User: The target is a bacterial (S)-ureidoglycine aminohydrolase cupin domain-containing protein.

Target sequence: MPVPPVVSFQDPLPDAESYRPDAAKVLAGDPVQQVANVFSSADGRFNCGVWSGEPGKWRVSFSENEFCRLLEGVLIVTADDGPARTFRAGDAFVMPAGFEGTWEVVERATKLYAVYE

Starting minibinder: DEVDEVLRMLSPDDLRRLREQYQRSERRKDSVTYFRYLYFYFKNGEQLRLPLDMVAEILEKAGYEV

A model of the two together, with the target as the first chain:
Amino acid sequence: MPVPPVVSFQDPLPDAESYRPDAAKVLAGDPVQQVANVFSSADGRFNCGVWSGEPGKWRVSFSENEFCRLLEGVLIVTADDGPARTFRAGDAFVMPAGFEGTWEVVERATKLYAVYE
Amino acid sequence: DEVDEVLRMLSPDDLRRLREQYQRSERRKDSVTYFRYLYFYFKNGEQLRLPLDMVAEILEKAGYEV
Repeated sequence: MPVPPVVSFQDPLPDAESYRPDAAKVLAGDPVQQVANVFSSADGRFNCGVWSGEPGKWRVSFSENEFCRLLEGVLIVTADDGPARTFRAGDAFVMPAGFEGTWEVVERATKLYAVYE
Repeated sequence: DEVDEVLRMLSPDDLRRLREQYQRSERRKDSVTYFRYLYFYFKNGEQLRLPLDMVAEILEKAGYEV
């Protein structure tokens, strides 16, 4: 088996896929999102790529752990029974499995992500 | 067709692994980061990039609920 190559986010990204949250979960705006997934592990448990999102607010439910590095924009992440957190370009944070609440994109945002399940 | 071709390439163990990977992906659809493709590796290291709707159809034809 050859040694697998290092995967670079500076190489050309794959075509992005666009999607919206389920309409019933949208609270404000039109939060169109795009994902270009750059790497998936062989068992599919580890996925890395680039995400972007247009302004809007919607309900989210995380079954996975996700590392996020925000490159552009402003996000407000609010737990159902807890505090709101604001993140800006340059910030890094983790969305833990079991999170229930809302994401709001205040300014069009771009993040690097690593998803583990 | 493509679905039938891919289905013929999959061993029973491949189908089990594909189903597990698909189920994890579907649980993420209410989170933020959601992919419409799944990268499936065979034991020999070869890889397929499969649209999730094709995976659902493959699994249904193989007798799984999706």

Reply: All structures and binding outcomes discussed here are computed predictions, not measurements.

User: Does the R28N/T33W variant bind less well than the starting design, our first template?

Reply: Yes, it is predicted to bind less well. In the template, Arg28 forms a salt bridge with target Glu117, and Thr33 hydrogen-bonds to target Glu66 and Lys111. The variant has no reliable pose, but asparagine lacks the charge and tryptophan may be too bulky.

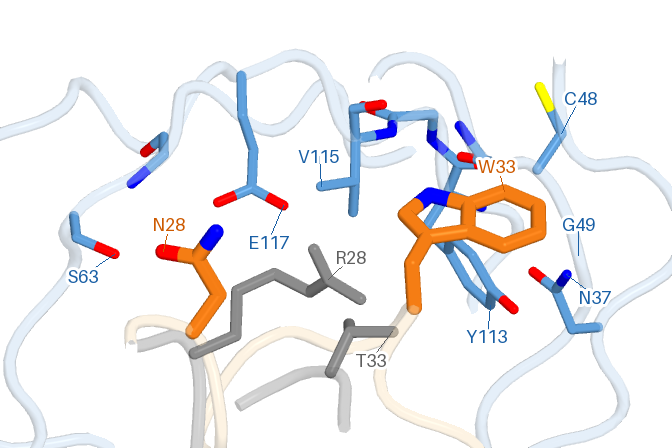
R28N/T33W overlaid on the template's pose near target Tyr113 and Glu117, with old side chains gray, new ones orange and target residues blue. These views use one predicted model apiece and draw its polar contacts as dashes; the text counts only contacts that most of the models share.

User: How does R28H/T33Q compare with the template in affinity?

Reply: Its predicted affinity falls short, and its placement is uncertain. Histidine is mostly neutral, a poor substitute beside target Glu117. Glutamine is polar but perhaps too long for the spot where binder Thr33 rests against target Tyr113 and Val115.

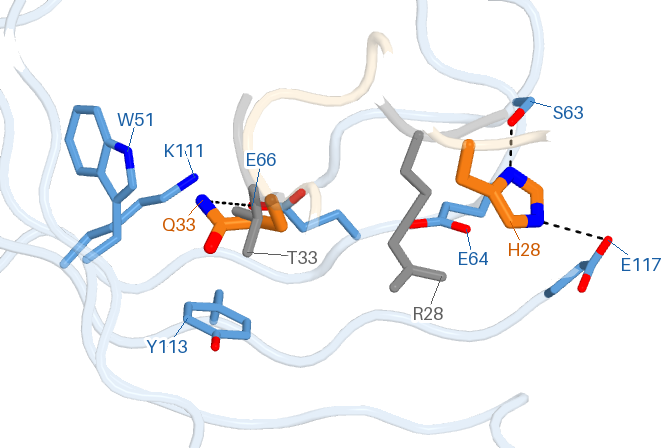
R28H/T33Q with target Glu66, Lys111 and Glu117.

User: What happens to binding in S31V/T33I/Y41S?

Reply: It is predicted to go down, with no clear binding mode. Valine and isoleucine lack the hydroxyls that binder Ser31 and Thr33 offer to target Glu64, Glu66 and Lys111. Removing the Tyr41 ring, which lies against target Ser41 and Ala42, may also cost something.

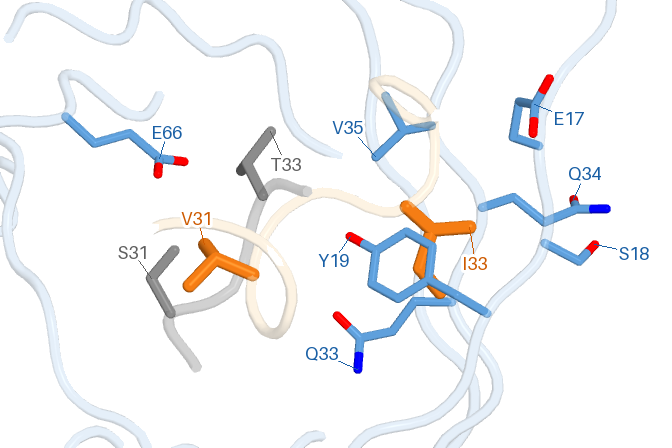
S31V and T33I overlaid on the template's pose, with target Tyr19, Val35 and Glu66.

User: Should Y37H/Y41H bind worse than the template?

Reply: No, it is expected to bind better and becomes the template. Both tyrosines only lean on the target. Binder His37 adds a hydrogen bond to target Glu17, and His41 bonds to the backbone of target Ser40 and Ser41. The smaller polar rings may suit these partners, though their contributions cannot be separated.

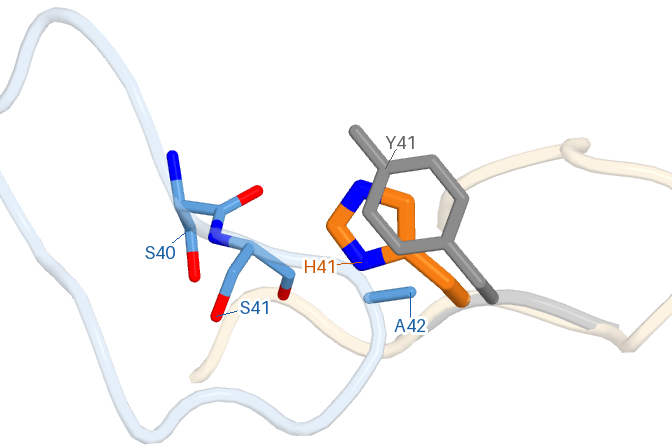
Y41H with target Ser40, Ser41 and Ala42.

User: Would D30L/S31Y/H41L be considered affinity-maturing?

Reply: No, it sharply erodes predicted affinity, and no dependable pose emerges. The new side chains look unsuited to keeping three polar links: binder Asp30 to target Lys25, binder Ser31 to target Glu64, and binder His41 to the target backbone.

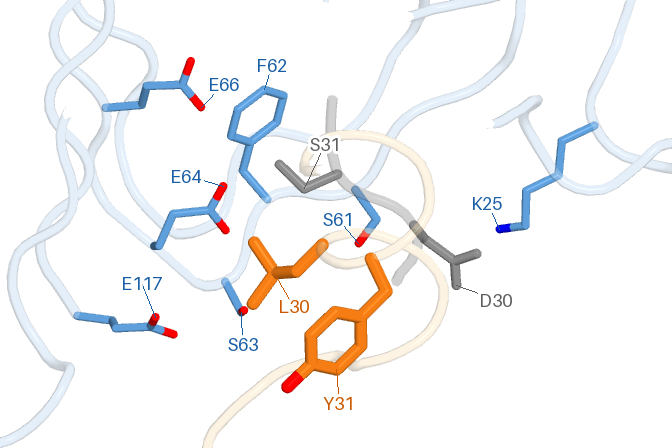
D30L and S31Y overlaid on the template's pose, with target Lys25, Phe62 and Glu64.

User: Does Q21N/Y34E/R36V/Q47F bind less well than the template?

Reply: Yes, far less well in the prediction, which cannot settle on a pose. Binder Tyr34 and Arg36 use their backbones to hydrogen-bond to target Tyr19 and Glu17. A new glutamate might be repelled by that Glu17, but any of the four mutations could contribute.

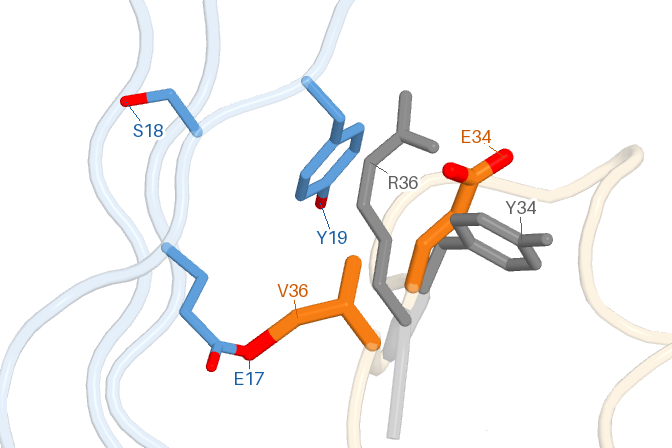
Y34E and R36V with target Glu17, Ser18 and Tyr19.

User: How does E5R/F35M compare in affinity?

Reply: It is predicted to outperform the template and replaces it. Binder Phe35 touches target Val35, Asn37, Asn47 and Tyr113, whereas Met35 keeps only the asparagines. Binder position 5 has no steady contact before or after. A flexible side chain may fit more easily, but the contacts do not explain the gain.

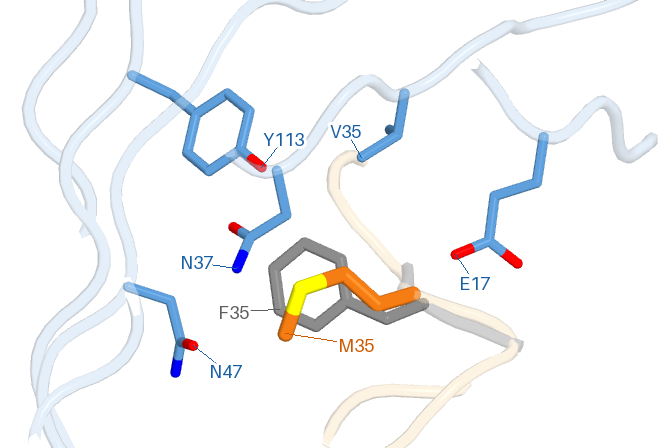
F35M with target Val35, Asn37, Asn47 and Tyr113.

User: What happens to binding in R28Y/D30W?

Reply: Predicted binding drops steeply, and the variant cannot be placed reliably. Binder Arg28 and Asp30 form salt bridges with target Glu117 and Lys25, which neutral aromatic rings cannot reproduce.

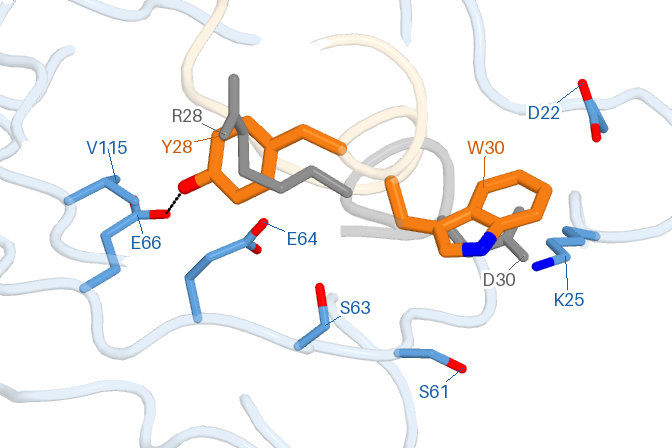
R28Y/D30W with target Lys25, Ser61 and Glu64.

User: Should R28P/D30A/Y34F/Y39P bind worse than the template?

Reply: Yes, it is expected to bind far worse, with no trustworthy pose. The same two charges go, as does the binder Tyr39 ring that meets target Asn37 and Ser40. Prolines may also distort the binder's second helix and first strand.

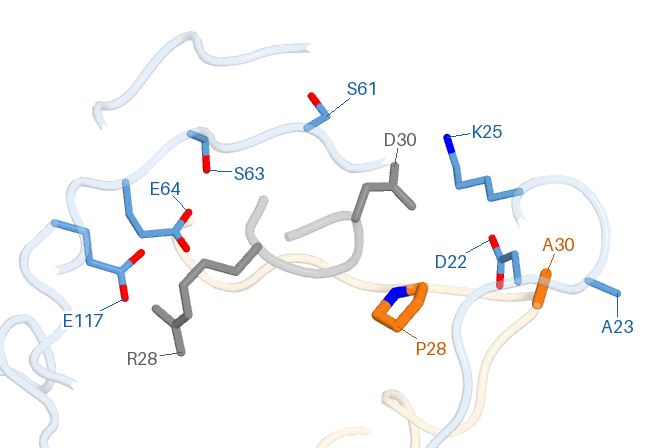
R28P and D30A overlaid on the template's pose, with target Lys25, Glu64 and Glu117.

User: Would Q21Y/R27S mature affinity?

Reply: No, it erodes predicted affinity. Binder Gln21 touches only target Gly44, while Tyr21 also reaches target Asp43 and bonds to the backbone of target Ala42. Binder Ser27 keeps the backbone bond to target Ser63 and adds a side-chain one. These extra contacts leave the loss unexplained.

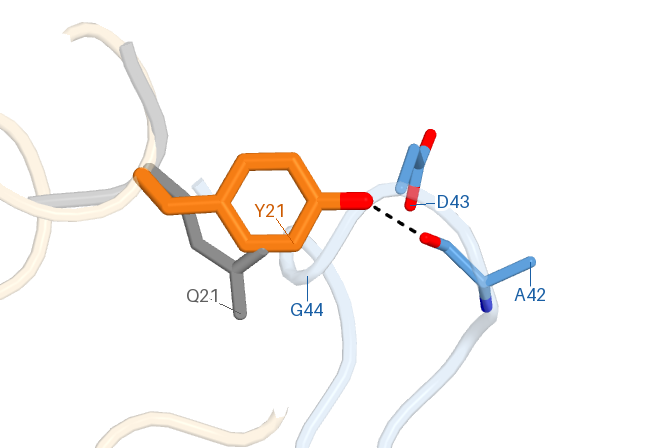
Q21Y with target Ala42, Asp43 and Gly44.

User: Does R27Y/D30K/R36N bind less well than the template?

Reply: Yes, modelled binding is much weaker and the pose is unresolved. Lysine at binder position 30 could turn the attraction to target Lys25 into repulsion. The two arginines bond to target Ser63 and Glu17 through their backbones, so their replacements are harder to judge.

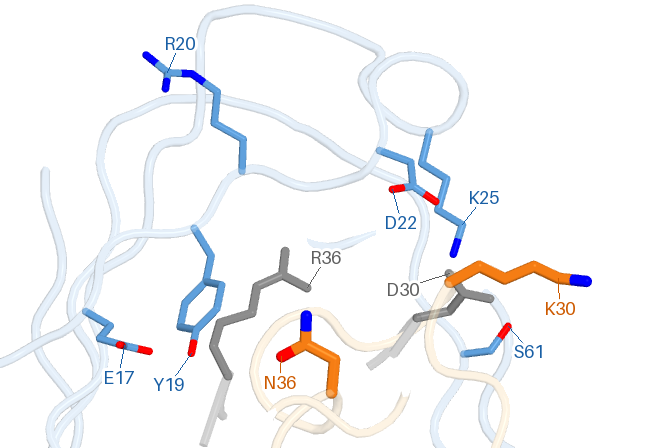
D30K and R36N with target Glu17, Asp22 and Lys25.

User: How does D30N/L38I/D53E compare in affinity?

Reply: It outperforms the template in the prediction, and all three mutations carry forward. Binder Asp30 pairs with target Lys25 but also sits near the like-charged target Asp22. Asn30 hydrogen-bonds to that lysine and keeps the backbone bond to target Ser61, plausibly shedding the repulsion. Binder positions 38 and 53 make no lasting contact, but could act indirectly.

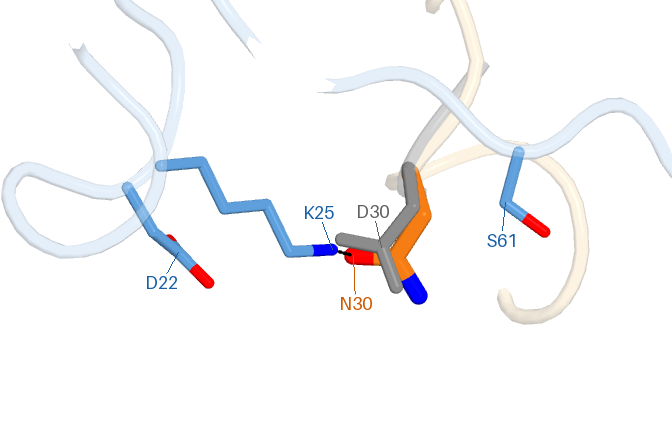
D30N with target Asp22, Lys25 and Ser61.

User: What happens to binding in M35L/H37Y/H41Y/L48I?

Reply: It is predicted to go down. Binder Leu35 and Tyr37 keep their predecessors' contacts, Tyr41 bonds to the backbone of target Ser40, and Ile48 stays off the interface. Elsewhere, binder Arg49 loses a salt bridge to target Glu17, which may contribute.

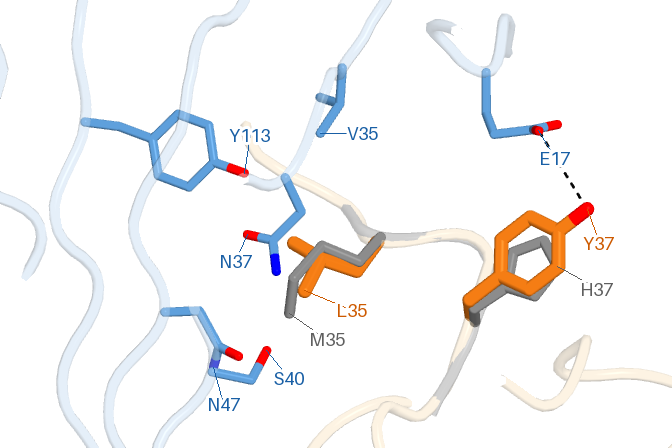
M35L and H37Y with target Glu17, Asn37, Ser40 and Asn47.

User: Should D14E/M35L/H37Y bind worse than the template?

Reply: Yes, it is expected to bind worse. Binder Leu35 still meets target Asn37 and Asn47, and position 14 makes no steady contact. Binder Tyr37 lacks the histidine's hydrogen bond to target Glu17, but the previous variant keeps that bond and also loses. The shared M35L/H37Y pair is suspect, for unclear reasons.

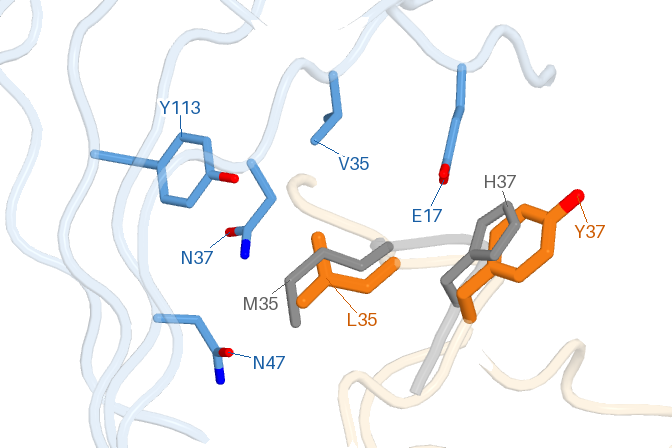
M35L and H37Y with target Glu17, Asn37 and Asn47.

User: Would R19H/K29Q/Y34A be considered affinity-maturing?

Reply: Yes, predicted affinity rises, making this the template. Binder Ala34 keeps both packing and a backbone bond with target Tyr19, so the ring appears dispensable. Unlike Lys29, binder Gln29 bonds through its backbone to target Ser63, while position 19 stays out of contact. Binder Arg28 and Asn30 gain polar links to target Glu64, though some contacts lapse, including Asn30's bond to target Lys25.

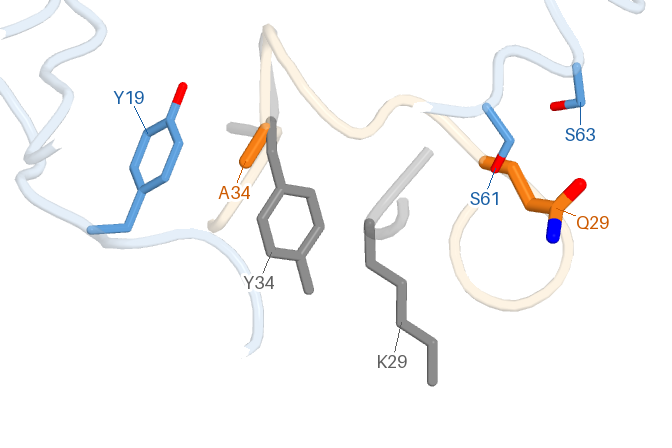
K29Q and Y34A with target Tyr19, Ser61 and Ser63.

User: Does S25A/R27K/Q47M/E60R bind less well than the template?

Reply: No, it is predicted to bind better and is kept. Binder Lys27 rests against target Ser63, which Arg27 only grazes, and the other new residues make no steady contact. Binder Asn30 regains target Lys25, while Gln29's bonds to target Ser63 and Arg28's bridge to target Glu64 disappear. Ala25 may stabilize the binder's helix, but the contacts offer no clear cause.

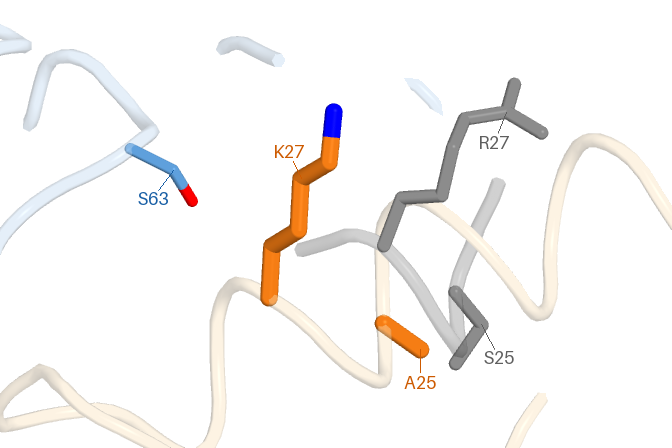
S25A and R27K with target Ser63.

User: Which design is best overall?

Reply: That last variant, whose predicted binding is far better than the starting design's, with a confidently modelled interface.

Its sequence: DEVDRVLRMLSPDDLRRLHEQYQRAEKRQNSVTAMRHIYFHFKNGEMLRLPLEMVAEILRKAGYEV

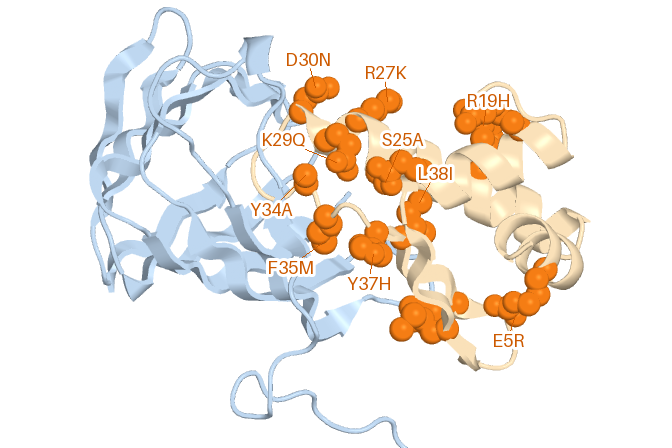
The final complex, with the target pale blue, the binder pale orange and side chains that differ from the start as orange spheres.

User: What does this target want from a binder?

Reply: The predictions favor a binder loop with small hydroxyl side chains at 31 and 33, serving target Glu64, Glu66 and Lys111. Between them, Val32, never mutated, nestles against target Trp51, Trp58, Phe62 and Trp103. Alanine suffices at 34, and methionine is favored at 35.

On the binder's second helix, they favor arginine at 28 for target Glu117, and neutral, polar asparagine at 30 near target Asp22 and Lys25. Binder Arg24, also untested, bonds to the backbone of target Asp43. On the first strand, they favor histidines at 37 and 41, flanking Tyr39 and bonding to target Glu17 and the backbone of target Ser41.

They disfavor bulky or hydrophobic replacements at 28, 30, 31 and 33, lysine at 30, glutamate at 34, and prolines in the contacting helix or strand. Every variant combines mutations, so each preference remains an inference.